# Substitutions in a Nanobody Directed at UreE

The nanobody covered a patch of strands and loops, together with one helical residue, on the urease accessory protein UreE from *Chamaesiphon*. This surface combined nonpolar side chains, charged groups and accessible backbone. All structures were computer models, and all effects on binding were predicted from them rather than measured.

Target sequence: MSNDSSSTTAIAIDRKLDRHHHSSSPLLLWLTAEERTRSRHHFITADGTPVSLQLPRGTVLVDGDLLGSETTGVVVKVAAKPEPVLTVTSENAIDLLRAAYHLGNRHVSLEIAPTYLRLTPDSVLERMLVQLGDLQVVAEIAPFSPQGGAYRHQH

Starting nanobody: QVQLVESGGGSVQAGGSLRLSCAASGKINPHQFMGWFRQAPGKEREGVAALALASGRTYYADSVKGRFTVSLDNAKNTVYLQMNSLKPEDTALYYCAAYYPSSGTKFDLSGAAYWGQGTQVTVSA

Structure prediction before any mutation:
């Protein structure tokens, strides 16, 4: 008989912990922005531990969130996984503000920072941004943390 | 930024062995996986074997379990795939990747991945 019992049951991760929760060695969980919206899903941590998120439906995770397991005491830390993005910069801050306004009018999910904007790659939006002028638009791999809450569907 | 270069592919008769190498240059995030993927003509790319850099844990597709072994040489920054008892159905272009796992499978590439150029393995009946 094979001693291969390598099938590992996923650790149930069933709650968010307080932001100030003390943990000396949380397991890292790399999630894209889209994956951070999945409150009930199976994932694998950076060290290869299978976890099953069993959080209330509609829970949206952010970079740095701490999650816990009632049954095992395991603590997981959410990290924004590098993913394909368009990064928009400009030498003039007003140009970034105008770009954010136009993207907001199109309901684009957008990361807004003092020196850049980020969005999911989209060839139509890329062309529009280039045509606005005075913007640098670069496709790259980076963590993506779009603005949350404000456009969360509450209708 | 990481660059991956595969080597060791070739032709072999069924039952034979090959060892593939994936040399990594540049900075590798120690919290990534490195893995081997393959694509046969007319088929979708599939995961073969993977290694979690943080823990050394290894994972295998069911079709290769017991025949293939993935390993890491930290001194050479190189991941190996030892392929034993090769079958004609193992014929494919083999790719090395460095990636961030997150779905319920060990071969999830939904996030960023860095790929080598691929190395051909051909197994004759």
């Amino acid at each position: 008989m094979s001693n291969d019992s390598s099938s590992t049951t996923a650790i149930a991760i069933d709650r968010k912990l307080d932001r100030h929760h003390h943990s000396s060695s949380p397991l890292l969980l790399w999630l894209t922005a889209e994956e951070r919206t999945r409150s009930r899903h199976h994932f694998i941590t950076a060290d290869g531990t299978p976890v099953s998120l069993q959080l209330p439906r509609g829970t949206v995770l952010v970079d740095g969130d701490l999650l816990g397991s009632e049954t095992t005491g395991v603590v997981v830390k959410v990290a924004a996984k590098p993913e394909p993005v368009l990064t928009v910069t400009s030498e003039n801050a007003i140009d970034l503000l105008r770009a954010a306004y136009h993207l907001g009018n199109r309901h684009v999910s957008l990361e807004i920072a003092p020196t850049y904007l980020r969005l999911t790659p989209d060839s139509v939006l890329e062309r529009m941004l280039v045509q606005l002028g005075d913007l640098q638009v670069v496709a790259e791999i980076a963590p993506f943390s779009p603005q949350g809450g404000a456009y969360r569907h509450q209708h | 930024q990481v660059q991956l270069v595969e080597s060791g592919g070739g032709s072999v008769q069924a039952g034979g062995s090959l060892r593939l190498s994936c040399a990594a240059s540049g900075k590798i995030n120690p919290h990534q996986f490195m893995g081997w993927f393959r694509q046969a003509p007319g088929k979708e790319r599939e995961g073969v074997a993977a290694l979690a850099l943080a823990s050394g844990r290894t994972y295998y597709a069911d079709s290769v379990k017991g025949r293939f072994t993935v390993s890491l040489d930290n001194a050479k920054n190189t991941v190996y795939l030892q392929m034993n008892s090769l079958k004609p159905e193992d014929t494919a272009l083999y790719y090395c990747a460095a990636y961030y796992p997150s779905s319920g499978t060990k071969f999830d590439l939904s996030g960023a991945a860095y790929w080598g150029q691929g190395t051909q393995v051909t197994v004759s009946a």

Residues were numbered sequentially along each chain, without an antibody scheme. Of the binding loops, CDR1 lay against target Leu28 and Trp30, CDR2 against target Asp47 to Thr49, and CDR3 across target Glu35, Ile44, Lys81 and Pro82. Each mutant was compared with its parent, the best design up to that point.

## 1. Glycine 104 to serine

In CDR3, Gly104 formed a backbone hydrogen bond with target His42. Serine made the nanobody far more likely to bind, by the model, and was retained. Ser104 held no stable contact with the target, so the contacts left this gain unexplained.

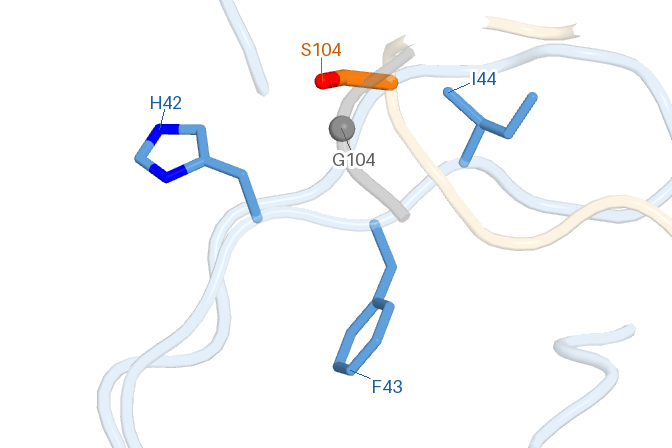
Glycine 104 (gray) to serine (orange), with target His42, Phe43 and Ile44 in blue. These views use one predicted model apiece and draw its polar contacts as dashes; a bond that most other predictions lack is treated as absent in the text.

## 2. Tyrosine 100 to phenylalanine

Tyr100 of CDR3 rested on target Trp30, Lys81 and Pro82, its backbone hydrogen-bonding to Lys81. The mutant was a poorer predicted binder and was discarded. Phenylalanine preserved the packing but not that bond, and binder His31 lost its backbone bond to target Trp30, suggesting a small shift in seating.

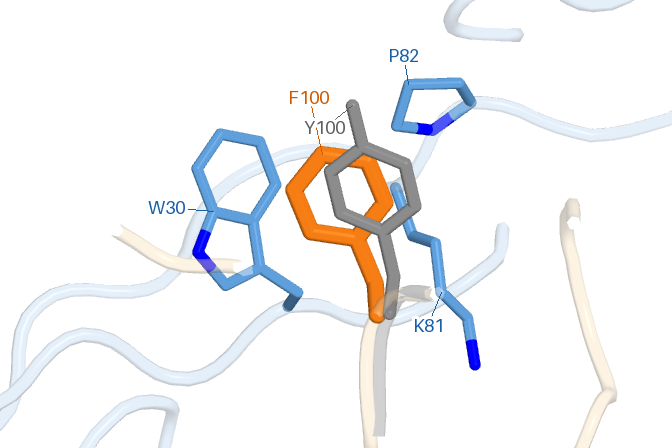
Tyrosine 100 to phenylalanine, beside target Trp30, Lys81 and Pro82.

## 3. Alanine 52 to serine and aspartate 108 to asparagine

Ala52 of CDR2 grazed target Ala46 and Asp47, while Asp108 of CDR3 sat near the like charge of target Glu35. Together the substitutions gave a far poorer predicted binder, and the parent stood. The mutant could not be placed reliably, so neither change could be singled out.

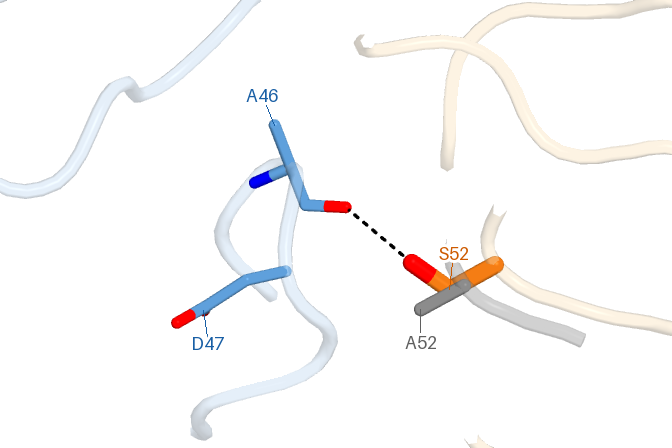
Alanine 52 to serine, near target Ala46 and Asp47.

## 4. Lysine 106 to tryptophan

Lys106 of CDR3 leaned on target Ile44. Tryptophan produced a better predicted binder, which became the parent. Trp106 covered target Ile44 and Pro50 and hydrogen-bonded to the Gly48 backbone; its broad indole ring, bearing an NH donor, probably suited this mixed surface. Binder Arg57 also exchanged its contacts with target Gly48 for a salt bridge to Asp47.

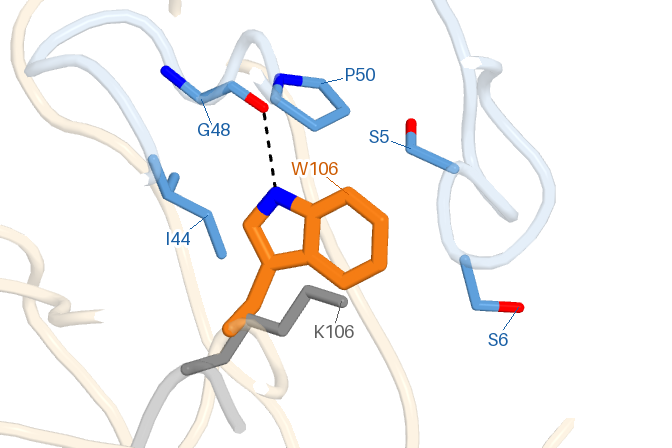
Lysine 106 to tryptophan, with target Ile44, Gly48 and Pro50.

## 5. Tryptophan 106 to phenylalanine and serine 110 to asparagine

Binder Trp106 engaged target Ile44, Gly48 and Pro50, and Ser110, also in CDR3, hydrogen-bonded to target Glu35 and Lys81. By the model, this mutant was far less likely to bind, and it was dropped. Phe106 reached only Ile44, and Asn110 made only a backbone bond to Lys81. Either loss could have contributed.

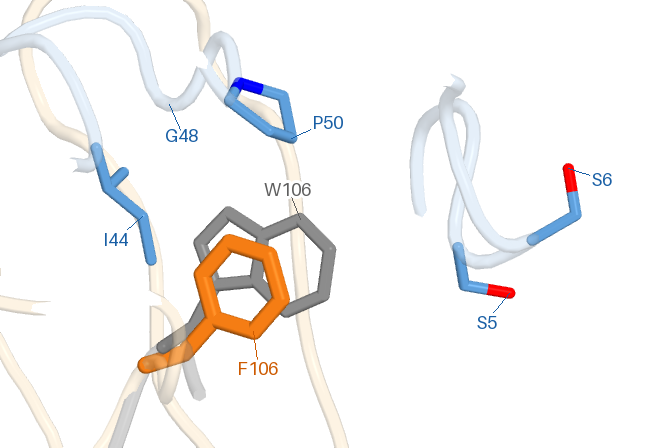
Tryptophan 106 to phenylalanine, with target Ile44, Gly48 and Pro50.

## 6. Asparagine 29 to histidine and tyrosine 100 to phenylalanine

Asn29 of CDR1 had no lasting contact, whereas binder Tyr100 lay on target Trp30, Lys81 and Pro82. A better predicted binder resulted, and both substitutions were carried forward. Phe100 kept the packing, His29 settled against target Trp30, and binder His31 hydrogen-bonded to that same residue. Since Phe100 alone had been unfavorable, His29 plausibly helped, although the parent had changed in between.

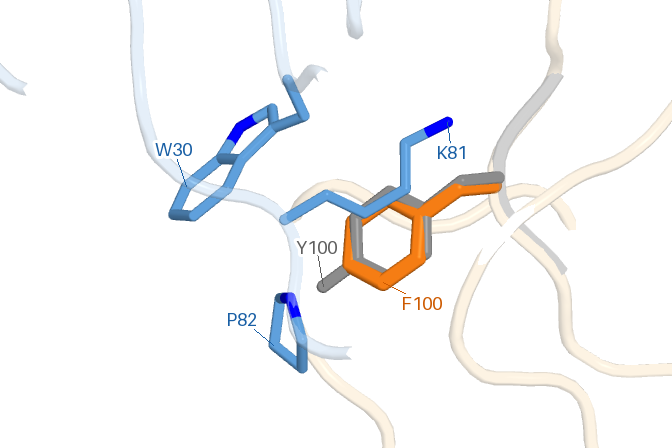
Tyrosine 100 to phenylalanine, against target Trp30, Lys81 and Pro82.

## 7. Tyrosine 114 to glutamate

Tyr114 of CDR3 only brushed target Ile141. The mutant was about as likely to bind, by the model, and the parent was kept. Glu114 found no steady partner and binder Ala112 lost its packing on target Ile141, which suggested that this edge mattered little.

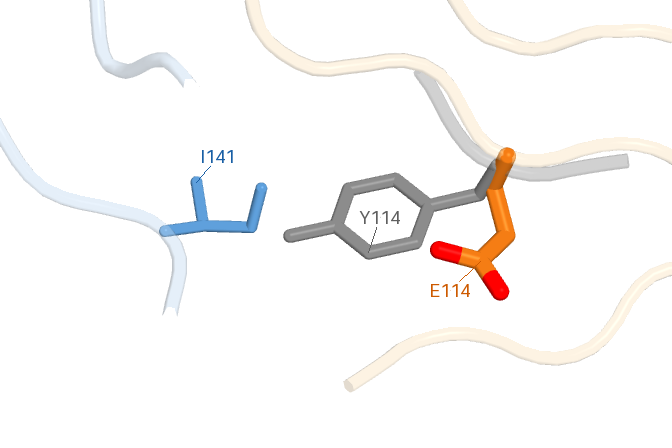
Tyrosine 114 to glutamate, near target Ile141.

## 8. Alanine 52 to threonine and phenylalanine 100 to tyrosine

Binder Ala52 skirted target Ala46 and Asp47, and binder Phe100 covered target Trp30, Lys81 and Pro82. This pair yielded a far poorer predicted binder and was rejected. Tyr100 regained its backbone bond to Lys81, while Thr52 pressed on target Asp47, whose salt bridge with binder Arg57 disappeared. The branched threonine may have crowded this loop, but its effect was not isolated.

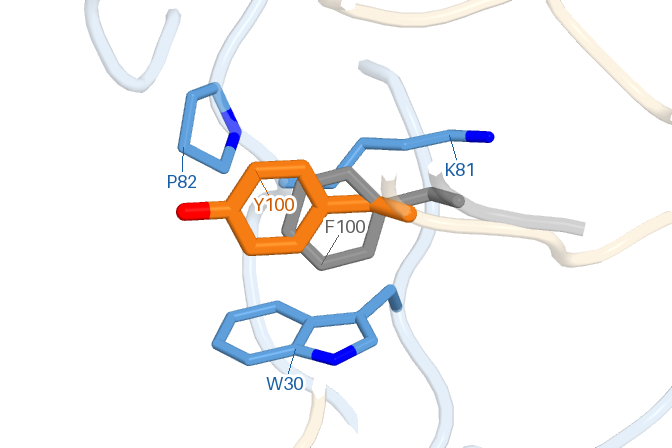
Phenylalanine 100 to tyrosine, with target Trp30, Lys81 and Pro82.

## 9. Tyrosine 59 to valine and alanine 112 to tryptophan

Tyr59 of CDR2 packed against and hydrogen-bonded to target Gly48. Ala112 of CDR3 touched target Pro82 and Ile141, sharing a backbone bond with the proline. The model rated the mutant far less likely to bind, leaving the parent in place. No dependable arrangement emerged; valine lacks tyrosine's reach and hydroxyl, and tryptophan may have been too bulky.

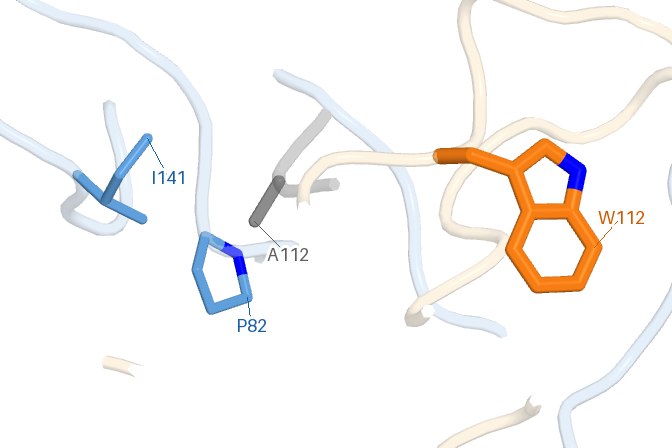
Alanine 112 to tryptophan, overlaid on the parent's pose beside target Pro82 and Ile141.

## 10. Serine 110 to aspartate

Binder Ser110 linked target Glu35 and Lys81 through hydrogen bonds. Aspartate gave a poorer predicted binder and was not kept. It formed a salt bridge with Lys81, but the Glu35 bond vanished, as did backbone bonds from binder Pro101, Ser102 and Ala112. Repulsion from Glu35 may have displaced CDR3.

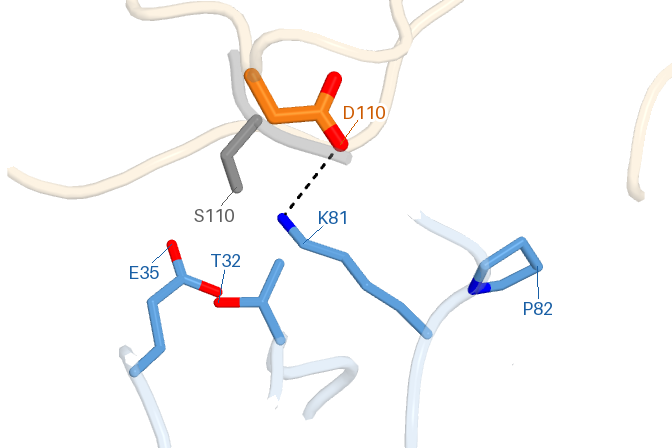
Serine 110 to aspartate, near target Glu35 and Lys81.

## 11. Phenylalanine 33 to isoleucine and phenylalanine 100 to threonine

Phe33 of CDR1 sat on target Gly48, and binder Phe100 on target Trp30, Lys81 and Pro82. Far less likely to bind by the model, the mutant was set aside. Its position on the target was uncertain, perhaps because smaller, branched side chains could not replace the flat rings.

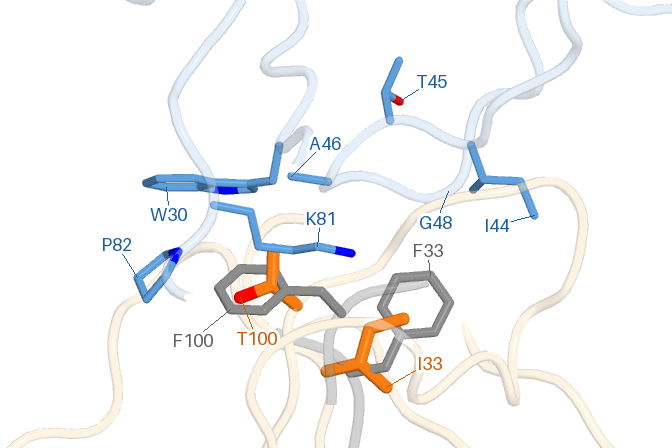
Phenylalanine 33 to isoleucine and phenylalanine 100 to threonine, with target Trp30, Gly48, Lys81 and Pro82.

## 12. Serine 102 to tyrosine and serine 110 to threonine

Both CDR3 serines hydrogen-bonded to target Glu35; Ser102 also bonded to the target's Ile44 backbone, and Ser110 to its Lys81. The parent survived, as the mutant was a poorer predicted binder. Those bonds persisted, and Tyr102 added contacts with target His41 and Phe43. Accommodating the ring may have carried a cost, since binder Tyr59 lost its packing on target Gly48 and binder Pro101 its bond to target Lys81.

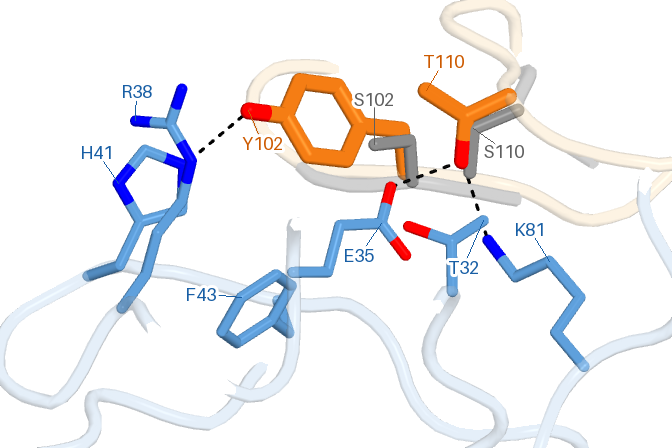
Serine 102 to tyrosine and serine 110 to threonine, with target Glu35, His41, Phe43 and Lys81.

## 13. Phenylalanine 33 to glutamine and serine 55 to arginine

Binder Phe33 rested on target Gly48, while Ser55 of CDR2 touched target Asp47 and hydrogen-bonded to its backbone. The result was a far poorer predicted binder, which went no further. The model found no convincing placement; loss of the ring or of serine's close fit could have been responsible.

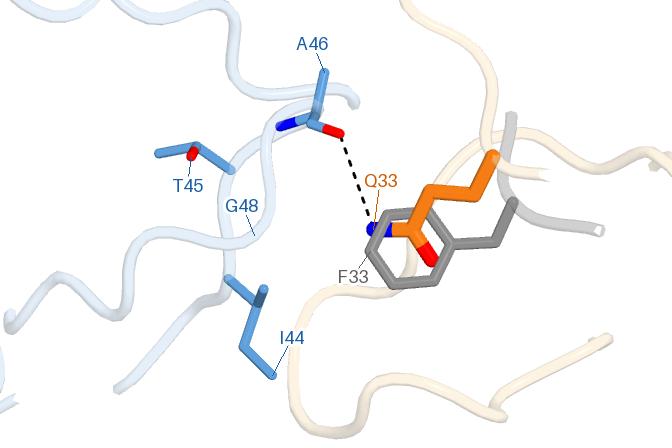
Phenylalanine 33 to glutamine, near target Ile44, Ala46 and Gly48.

## 14. Phenylalanine 100 to arginine and serine 110 to leucine

Binder Phe100 contacted target Trp30, Lys81 and Pro82, and binder Ser110 bonded to target Glu35 and Lys81. Binding became far less likely, by the model, and neither substitution was kept. The complex could not be modelled with confidence. Arginine may have repelled Lys81, and leucine offers no side-chain hydrogen bonds.

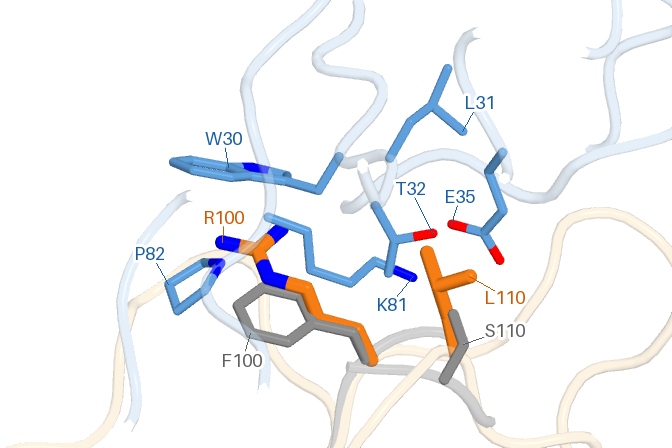
Phenylalanine 100 to arginine and serine 110 to leucine, overlaid on the parent's pose with target Trp30, Glu35 and Lys81.

## 15. Tyrosine 59 to proline and serine 103 to glycine

Binder Tyr59 held target Gly48, whereas Ser103 of CDR3 skimmed target His41 to Ile44. This mutant, a poorer predicted binder, was discarded. Gly103 remained marginal, Pro59 merely grazed target Asp4, and binder Ser102 lost its backbone bond to target Ile44. The missing tyrosine contacts or a more flexible CDR3 might explain the decline.

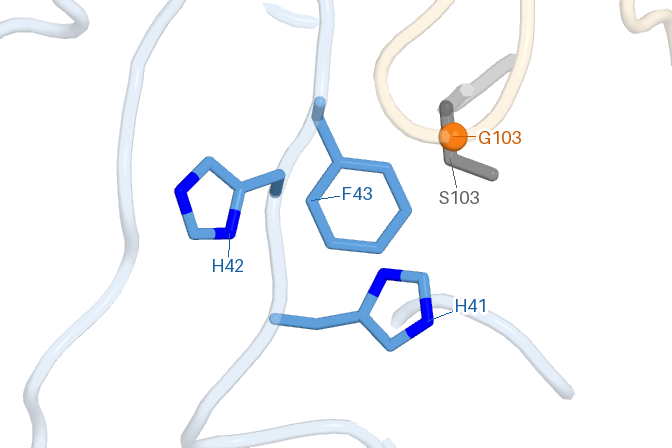
Serine 103 to glycine, alongside target His41, His42 and Phe43.

## 16. Serine 55 to aspartate

Binder Ser55 lay against target Asp47 and bonded to its backbone. This single substitution made a far poorer predicted binder and was rejected. No reliable pose was obtained, plausibly because a hydroxyl donor had become a negative charge beside an acidic residue.

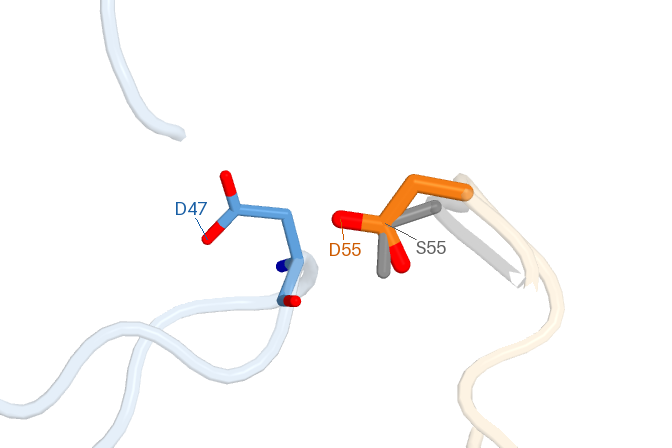
Serine 55 to aspartate, overlaid on the parent's pose next to target Asp47.

## 17. Arginine 57 to methionine

Arg57 of CDR2 made a salt bridge with target Asp47 and a hydrogen bond with target Thr49. Methionine gave a comparable predicted binder, and the parent remained. Met57 scarcely reached Asp47, implying that arginine's polar contacts brought little net benefit, perhaps because water competed for them.

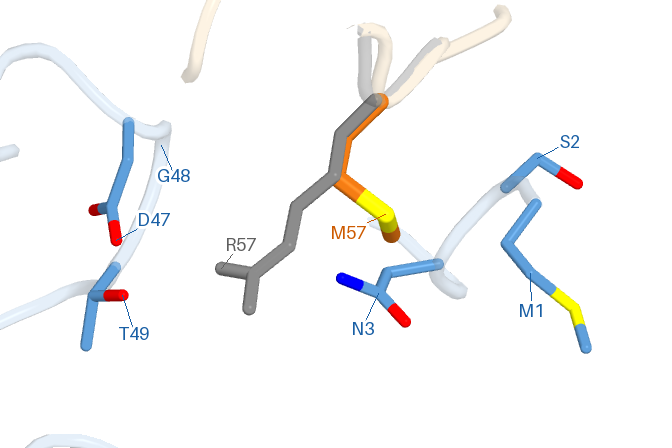
Arginine 57 to methionine, with target Asp47, Gly48 and Thr49.

## The resulting interface

Mutant 6 was the best design, a far better predicted binder than the starting nanobody, with a confidently modelled interface. It carried His29, Phe100, Ser104 and Trp106.

Final sequence: QVQLVESGGGSVQAGGSLRLSCAASGKIHPHQFMGWFRQAPGKEREGVAALALASGRTYYADSVKGRFTVSLDNAKNTVYLQMNSLKPEDTALYYCAAYFPSSSTWFDLSGAAYWGQGTQVTVSA

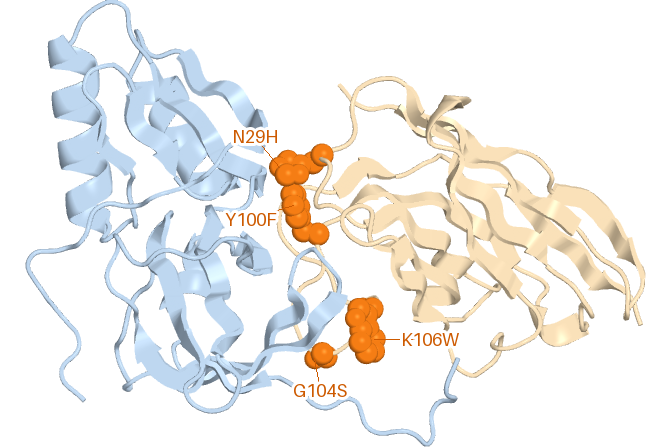
The final complex, with UreE pale blue, the nanobody pale orange and its substituted side chains as orange spheres.

The predictions favored binder rings over the target's nonpolar surfaces: His29, His31 and Phe100 around target Trp30, Trp106 across target Ile44 and Pro50, and Phe33 and Tyr59 on target Gly48. They also favored small hydroxyl side chains by its charges, with binder Ser55 at target Asp47, Ser102 at target Glu35, and Ser110 between target Glu35 and Lys81. Binder Ser104 was strongly preferred to glycine for no evident structural reason, while positions 57 and 114 each tolerated the substitution tried.

The predictions disfavored aspartate at binder positions 55 and 110. On the weaker evidence of paired substitutions, they also disfavored larger residues at 52, 102 and 112, and loss of the rings at 33, 59 and 100.